User: The target is endoribonuclease YoeB.

Target sequence: MPYFWSDSAWGDYQYWLSQDKKTLRRVNALLKEISRVGEKPFGKAEILKGTEGLRSVRIDQKNRLVYKVDGDVVRVVSVRGHYSDK

Starting nanobody, numbered sequentially along the chain: EVQLVESGGGLVQPGGSLTLSCAASGFTFSSYLMAWYRQAPGKKRELVAYITLGGLIKYMDSVKGRFTISRDNAKNSVYLQMNSLRAEDTAVYYCAKGRKGVISPYPKYYDYWGQGTLVTVSS

The predicted pose of the binder on its target:
Amino acid sequence: MPYFWSDSAWGDYQYWLSQDKKTLRRVNALLKEISRVGEKPFGKAEILKGTEGLRSVRIDQKNRLVYKVDGDVVRVVSVRGHYSDK
Amino acid sequence: EVQLVESGGGLVQPGGSLTLSCAASGFTFSSYLMAWYRQAPGKKRELVAYITLGGLIKYMDSVKGRFTISRDNAKNSVYLQMNSLRAEDTAVYYCAKGRKGVISPYPKYYDYWGQGTLVTVSS
Repeated sequence: MPYFWSDSAWGDYQYWLSQDKKTLRRVNALLKEISRVGEKPFGKAEILKGTEGLRSVRIDQKNRLVYKVDGDVVRVVSVRGHYSDK
Repeated sequence: EVQLVESGGGLVQPGGSLTLSCAASGFTFSSYLMAWYRQAPGKKRELVAYITLGGLIKYMDSVKGRFTISRDNAKNSVYLQMNSLRAEDTAVYYCAKGRKGVISPYPKYYDYWGQGTLVTVSS
């Protein structure tokens, strides 16, 4: 299943590579699970109210992975910090 | 100019091992998905493995447990360690660079390709 990344999420993936490989390994593990589960419910993810199917999963206390499953692709919206639509 | 140069192919007996290398230049290597593809005569080019900029790895099912993809960002290189080689692994192996912002097993999302290195597995 392909992953399509926002520009900010792509930059933050690179940020983890340079700054915190423990966090990077957690992001990679979550991406693997997201691809395996696909459109099915994912118990670690919460559905974000007022969005068009965005899901949020905890990376750690400070960081969330925000994504959407759109048919056969995963759209990665954020991999650092807390998602804000405003 | 982006360049990808594969090496390490050759003739090997079944059960043998080879290490393929791909030397990359002309782009910020550490920022991109890298992959190995292969093409046997008369067959479509197929993904062998990819490795993301962050180290997330995918293998095709038939090579899992036998092949290992790795990258060395300091040497701008990607590697494929091939163990327990079989006749069906005979192919030209290609190194490929992914497009920014996409992690995919599909060839259309790779924008540069090497010229390939031949691996022949034969008695």

Advisor: All structures and binding outcomes here are computed predictions rather than measurements.

User: If I introduce G54Q into the nanobody, does binding go down?

Advisor: Yes, predicted binding drops sharply. Gly54 in CDR2 hydrogen-bonds through its backbone to the target's Asn28, whereas the glutamine candidate has no reliable pose. The loop may have no room for a side chain here.

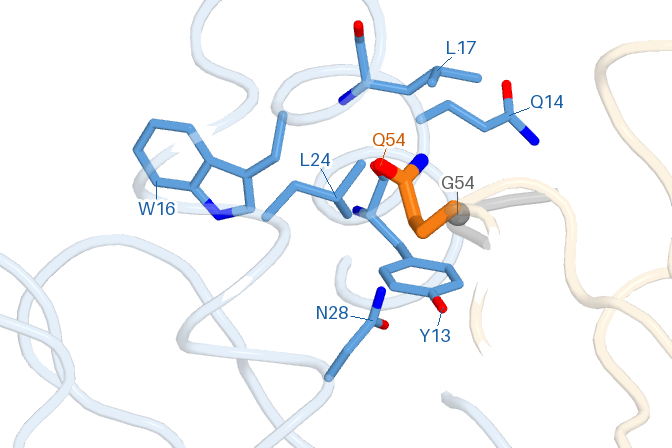
G54Q laid onto the earlier pose, with the old residue gray, the new one orange, and target residues including Tyr13, Leu24 and Asn28 blue. The close-ups each come from a single predicted structure, whose polar contacts are dashed; the text goes by what most predictions agree on, which may be fewer bonds.

User: State whether Y106K is favourable or unfavourable for binding.

Advisor: Strongly unfavourable in the prediction. Tyr106 in CDR3 rests against the target's Pro2, and with lysine the nanobody cannot be placed with confidence. An aromatic face probably suits the proline ring better than a flexible, charged chain does.

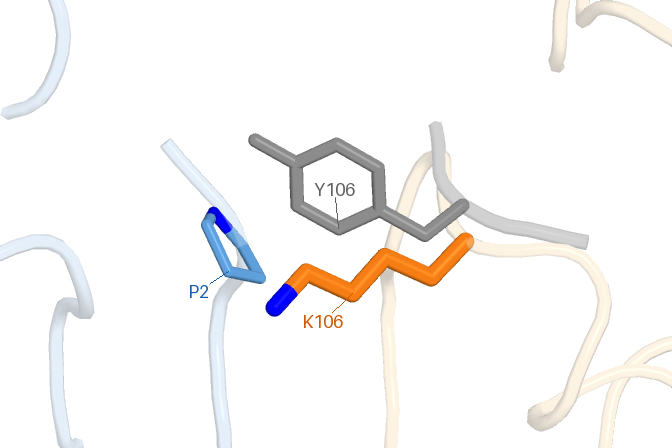
Y106K beside the target's Pro2.

User: Does P105G improve binding, or is it a liability?

Advisor: It's a predicted liability. Pro105 in CDR3 only grazes the target's Pro2, and glycine keeps no consistent contact. So small a loss explains little, though proline's rigidity may help hold the loop in shape.

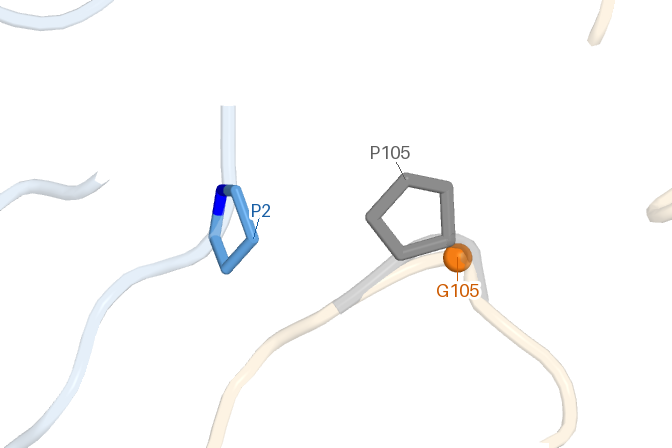
P105G near the target's Pro2.

User: Is the T52I candidate a stronger binder than the current lead?

Advisor: No, it is predicted to be much weaker. Thr52 in CDR2 lies against the target's Tyr13 and hydrogen-bonds to it, while isoleucine yields no dependable pose. Trading the hydroxyl for extra hydrocarbon rules out that bond and may crowd the site.

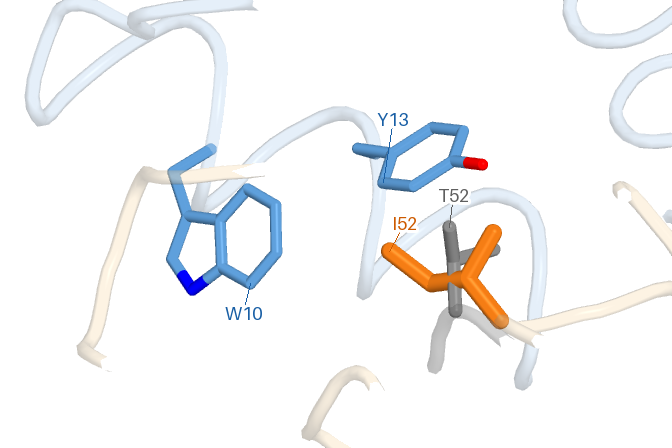
T52I with the target's Trp10 and Tyr13.

User: Is the L53W candidate a stronger or weaker binder than the current lead?

Advisor: Far weaker, as modelled. Leu53 in CDR2 nestles among Trp10, Tyr13 and Gln14 on a target helix. With tryptophan, no convincing complex emerges, suggesting that its broad ring is the wrong shape for this space.

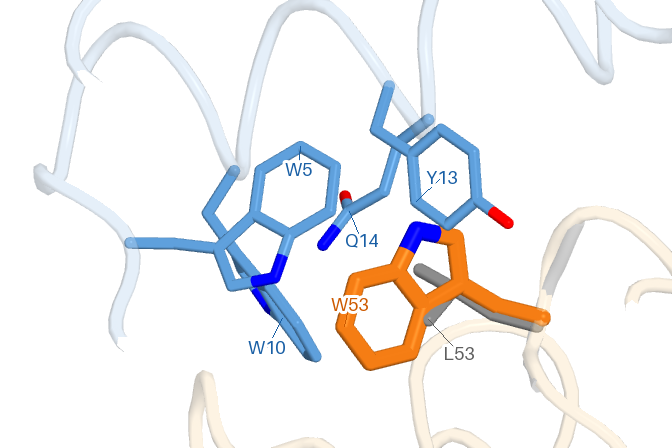
L53W laid onto the earlier pose, with the target's Trp5, Trp10, Tyr13 and Gln14.

User: If the current lead acquires I103M, which direction does binding move?

Advisor: Steeply downward, the prediction says. Ile103 in CDR3 pairs its backbone with the target's Tyr3 and touches the target aromatics Tyr3, Trp5 and Trp10. Methionine leaves the pose unresolved, so isoleucine's branched, strand-favouring shape may matter beyond its hydrophobicity.

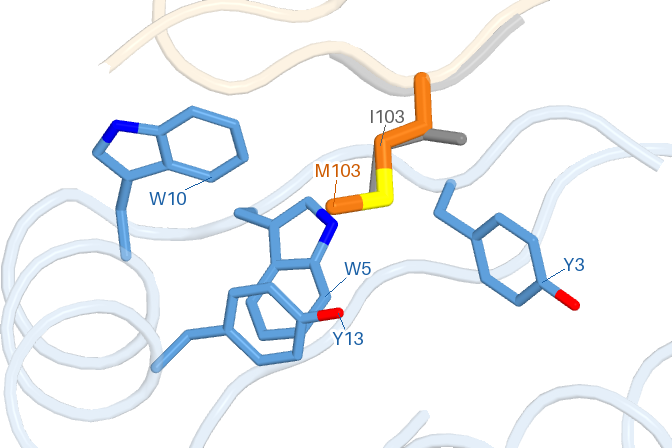
I103M among the target's Tyr3, Trp5, Trp10 and Tyr13.

User: So if I introduce L53V, does binding go down?

Advisor: Yes, computed binding falls a long way, and no trustworthy pose remains. Valine is shorter than leucine and branches closer to the backbone, so it may fail to reproduce the fit against the target's Trp10, Tyr13 and Gln14.

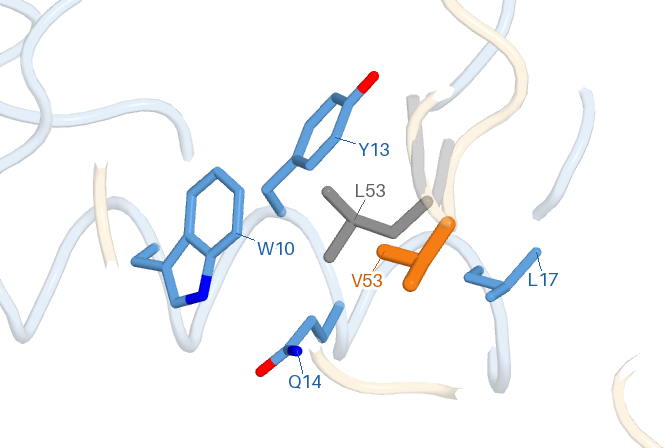
L53V with the target's Trp10, Tyr13, Gln14 and Leu17.

User: State whether L56I is favourable or unfavourable for binding.

Advisor: Highly unfavourable, by prediction. Leu56 in CDR2 contacts the target's strand residue Tyr3 and helix residues Asn28, Leu31 and Lys32. The isoleucine candidate finds no clear placement. Since the two are isomers, the branching position is the likely issue.

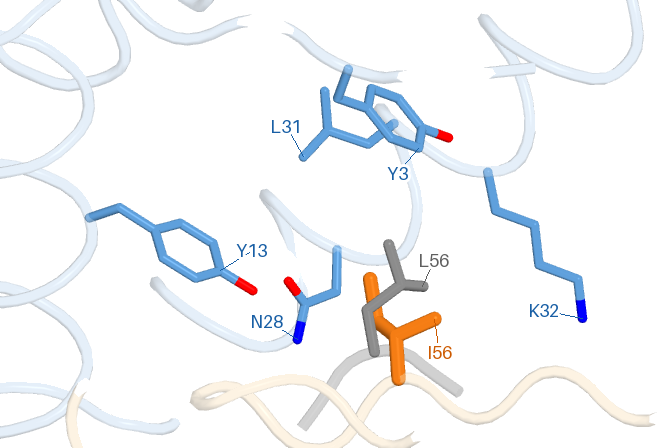
L56I with the target's Tyr3, Asn28, Leu31 and Lys32.

User: Does G54Y improve binding, or is it a liability?

Advisor: It's a severe liability in the model. Glycine's backbone bond to the target's Asn28 gives way to an uncertain pose, as with glutamine. Both results suggest tight space or a backbone shape that favours glycine.

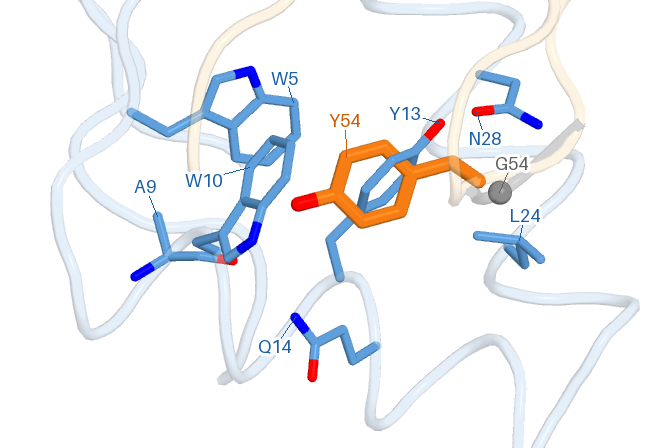
G54Y laid onto the earlier pose, with target residues including Trp10, Tyr13 and Asn28.

User: Is the G55T candidate a stronger binder than the current lead?

Advisor: No, it is expected to be far weaker. Gly55 in CDR2 only brushes the target's Tyr13 and Asn28, yet threonine leaves no reliable complex. Those faint contacts don't explain the loss; the turn may need glycine's conformational freedom.

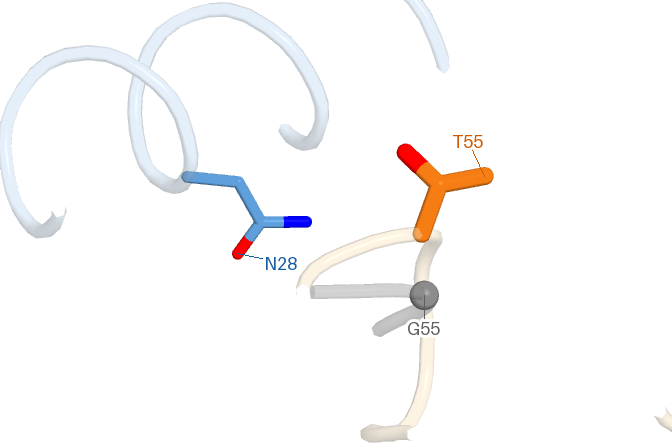
G55T beside the target's Asn28.

User: Is the K100P candidate a stronger or weaker binder than the current lead?

Advisor: Weaker, as predicted here. Lys100 in CDR3 lies against the target's Trp10, which proline hardly reaches. The nanobody's Thr52 also loses its packing against the target's Tyr13, hinting that the disturbance spreads to CDR2.

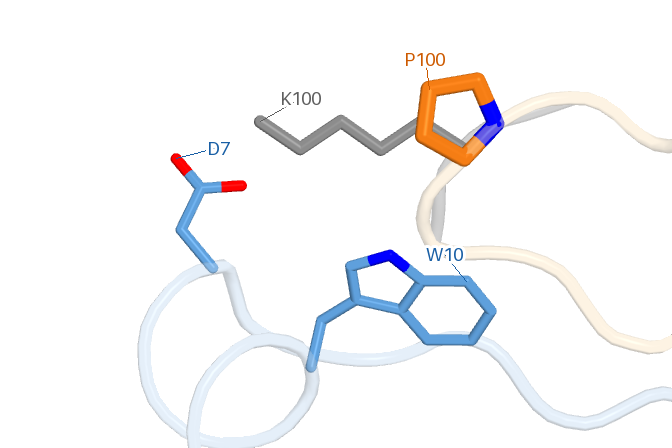
K100P with the target's Asp7 and Trp10.

User: Suppose the current lead acquires T52S. Which direction does binding move?

Advisor: Sharply upward in the prediction, and this candidate becomes the current lead. Serine keeps the hydrogen bond to the target's Tyr13 but gives up threonine's packing against it. Lost contact alone doesn't explain a gain. Alongside T52I, though, it suggests that the hydroxyl is useful and extra bulk gets in the way.

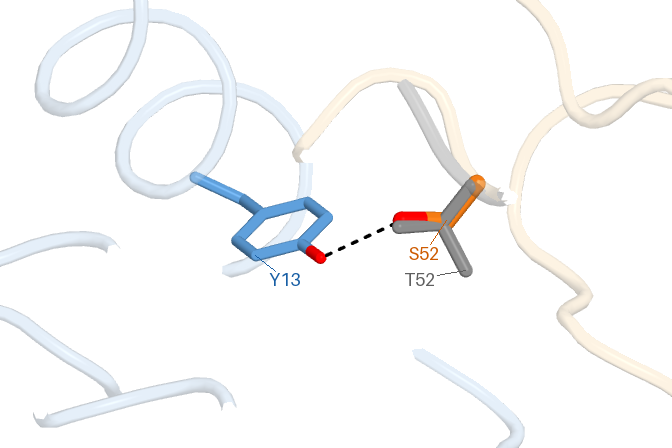
T52S beside the target's Tyr13.

User: If I introduce L53I on top of T52S, does binding go down?

Advisor: Yes, modelled binding drops. Isoleucine meets the same target residues as leucine, Trp10, Tyr13 and Gln14, so the contacts don't reveal why. With tryptophan and valine also losing, leucine's particular shape seems to matter.

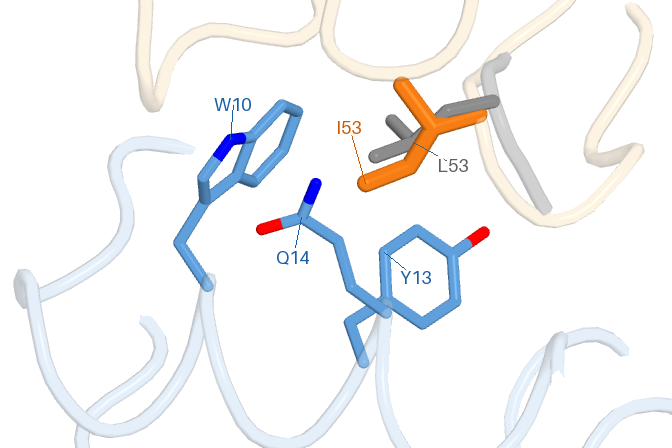
L53I with the target's Trp10, Tyr13 and Gln14.

User: State whether S104D is favourable or unfavourable for binding.

Advisor: Very unfavourable, as computed. Ser104 in CDR3 sits against the target's Pro2, and the aspartate candidate has no settled pose. A carboxylate may be costly to bury beside this largely nonpolar stretch.

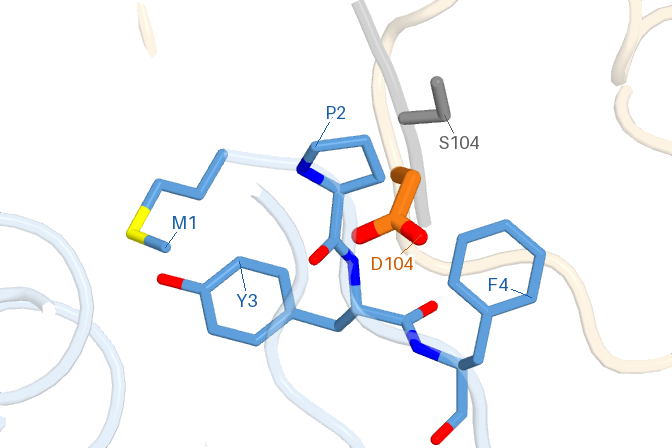
S104D laid onto the earlier pose, with the target's Met1, Pro2, Tyr3 and Phe4.

User: Does V102D improve binding, or is it a liability?

Advisor: It's a major predicted liability. Val102 in CDR3 makes hydrophobic contact with the target's Phe4, while aspartate leaves the arrangement in doubt. A negative charge is probably a poor partner for that ring.

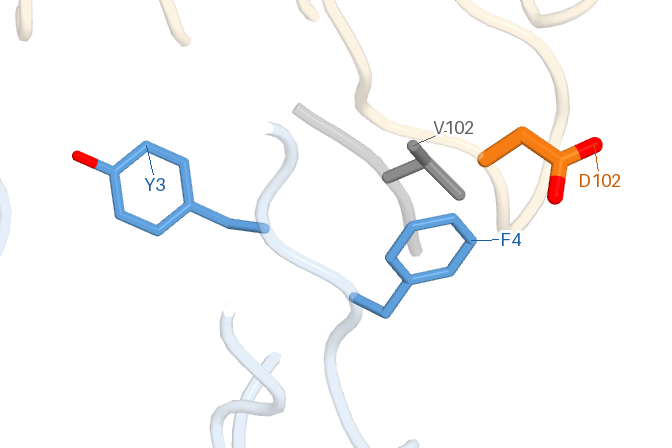
V102D laid onto the earlier pose, with the target's Tyr3 and Phe4.

User: Is the G101Y candidate a stronger binder than the current lead?

Advisor: Yes, it is predicted to be stronger, so the mutation joins T52S in the current lead. Tyr101 in CDR3 keeps glycine's backbone pairing with the target's Trp5, adds a hydrogen bond to the target's Asp7, and leans against both Asp7 and Trp10. The nanobody's Ile103 loses touch with that tryptophan, but the new contacts appear to outweigh this.

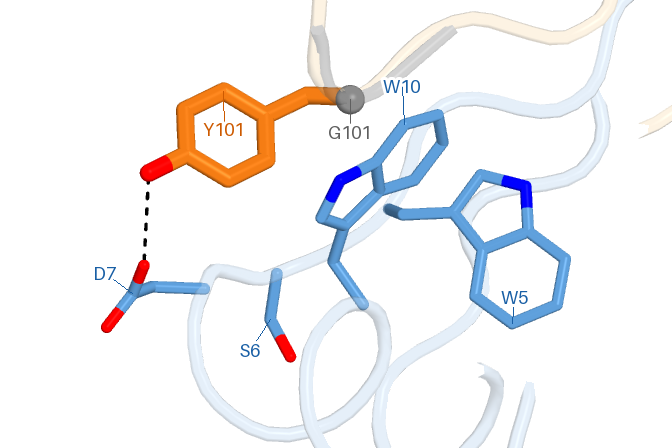
G101Y with the target's Trp5, Ser6, Asp7 and Trp10.

User: Is the Y106F candidate a stronger or weaker binder than the current lead?

Advisor: Neither; predicted binding is about on par, and the lead keeps Tyr106. Phenylalanine preserves the contact with the target's Pro2. Given the lysine result, the ring seems to count for more than the hydroxyl.

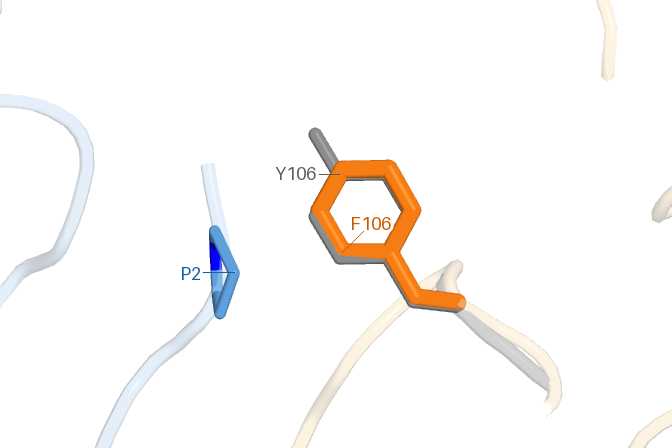
Y106F beside the target's Pro2.

User: If the current lead acquires G55P, which direction does binding move?

Advisor: Far downward, according to the model. Glycine only skims the target's Tyr13 and Asn28, while proline gains a backbone hydrogen bond to that asparagine, so the contacts don't account for the drop. As with threonine, restricting the turn may be the cost.

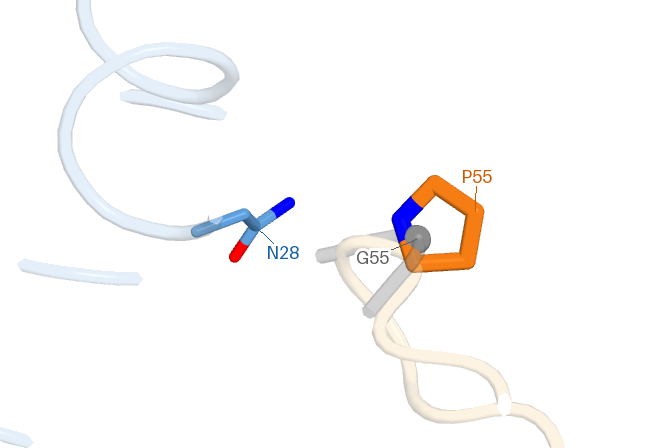
G55P beside the target's Asn28.

User: Which design is best overall?

Advisor: The nanobody carrying T52S and G101Y, which has a confidently modelled interface and is predicted to bind far better than the starting design.

Final sequence: EVQLVESGGGLVQPGGSLTLSCAASGFTFSSYLMAWYRQAPGKKRELVAYISLGGLIKYMDSVKGRFTISRDNAKNSVYLQMNSLRAEDTAVYYCAKGRKYVISPYPKYYDYWGQGTLVTVSS

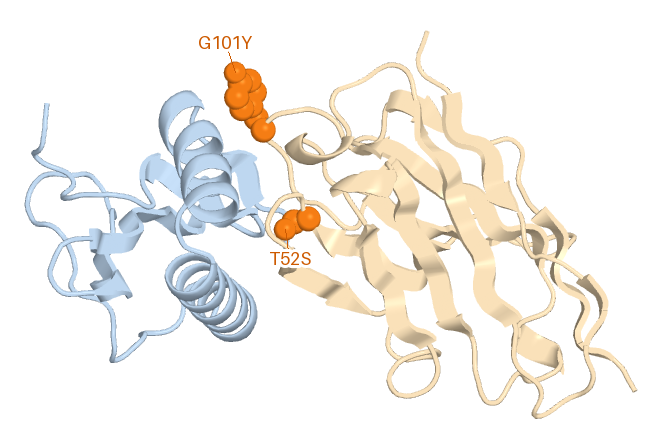
The whole final complex, with the target pale blue, the nanobody pale orange, and its changed side chains, Ser52 and Tyr101, as orange spheres.

User: What does this target want from a binder?

Advisor: The predictions favour a CDR2 closely fitted to the target's helices. That means a small hydroxyl side chain at 52 for the target's Tyr13, leucines at 53 and 56, and glycines at 54 and 55.

In CDR3, they favour backbone pairing from positions 101 and 103 to the target's strand, with tyrosine at 101 also reaching the target's Asp7 and Trp10. Hydrophobic Val102 and Ile103 suit the strand's aromatics, Lys100 lies against the target's Trp10, and an aromatic ring at 106 suits its Pro2.

They argue against replacing the CDR2 glycines, introducing charge at 102, 104 or 106, adding proline at 100, or swapping Pro105 for glycine. Even conservative hydrophobic swaps at 53, 56 and 103 lower predicted binding, so side-chain shape appears to matter at those positions as well as chemistry.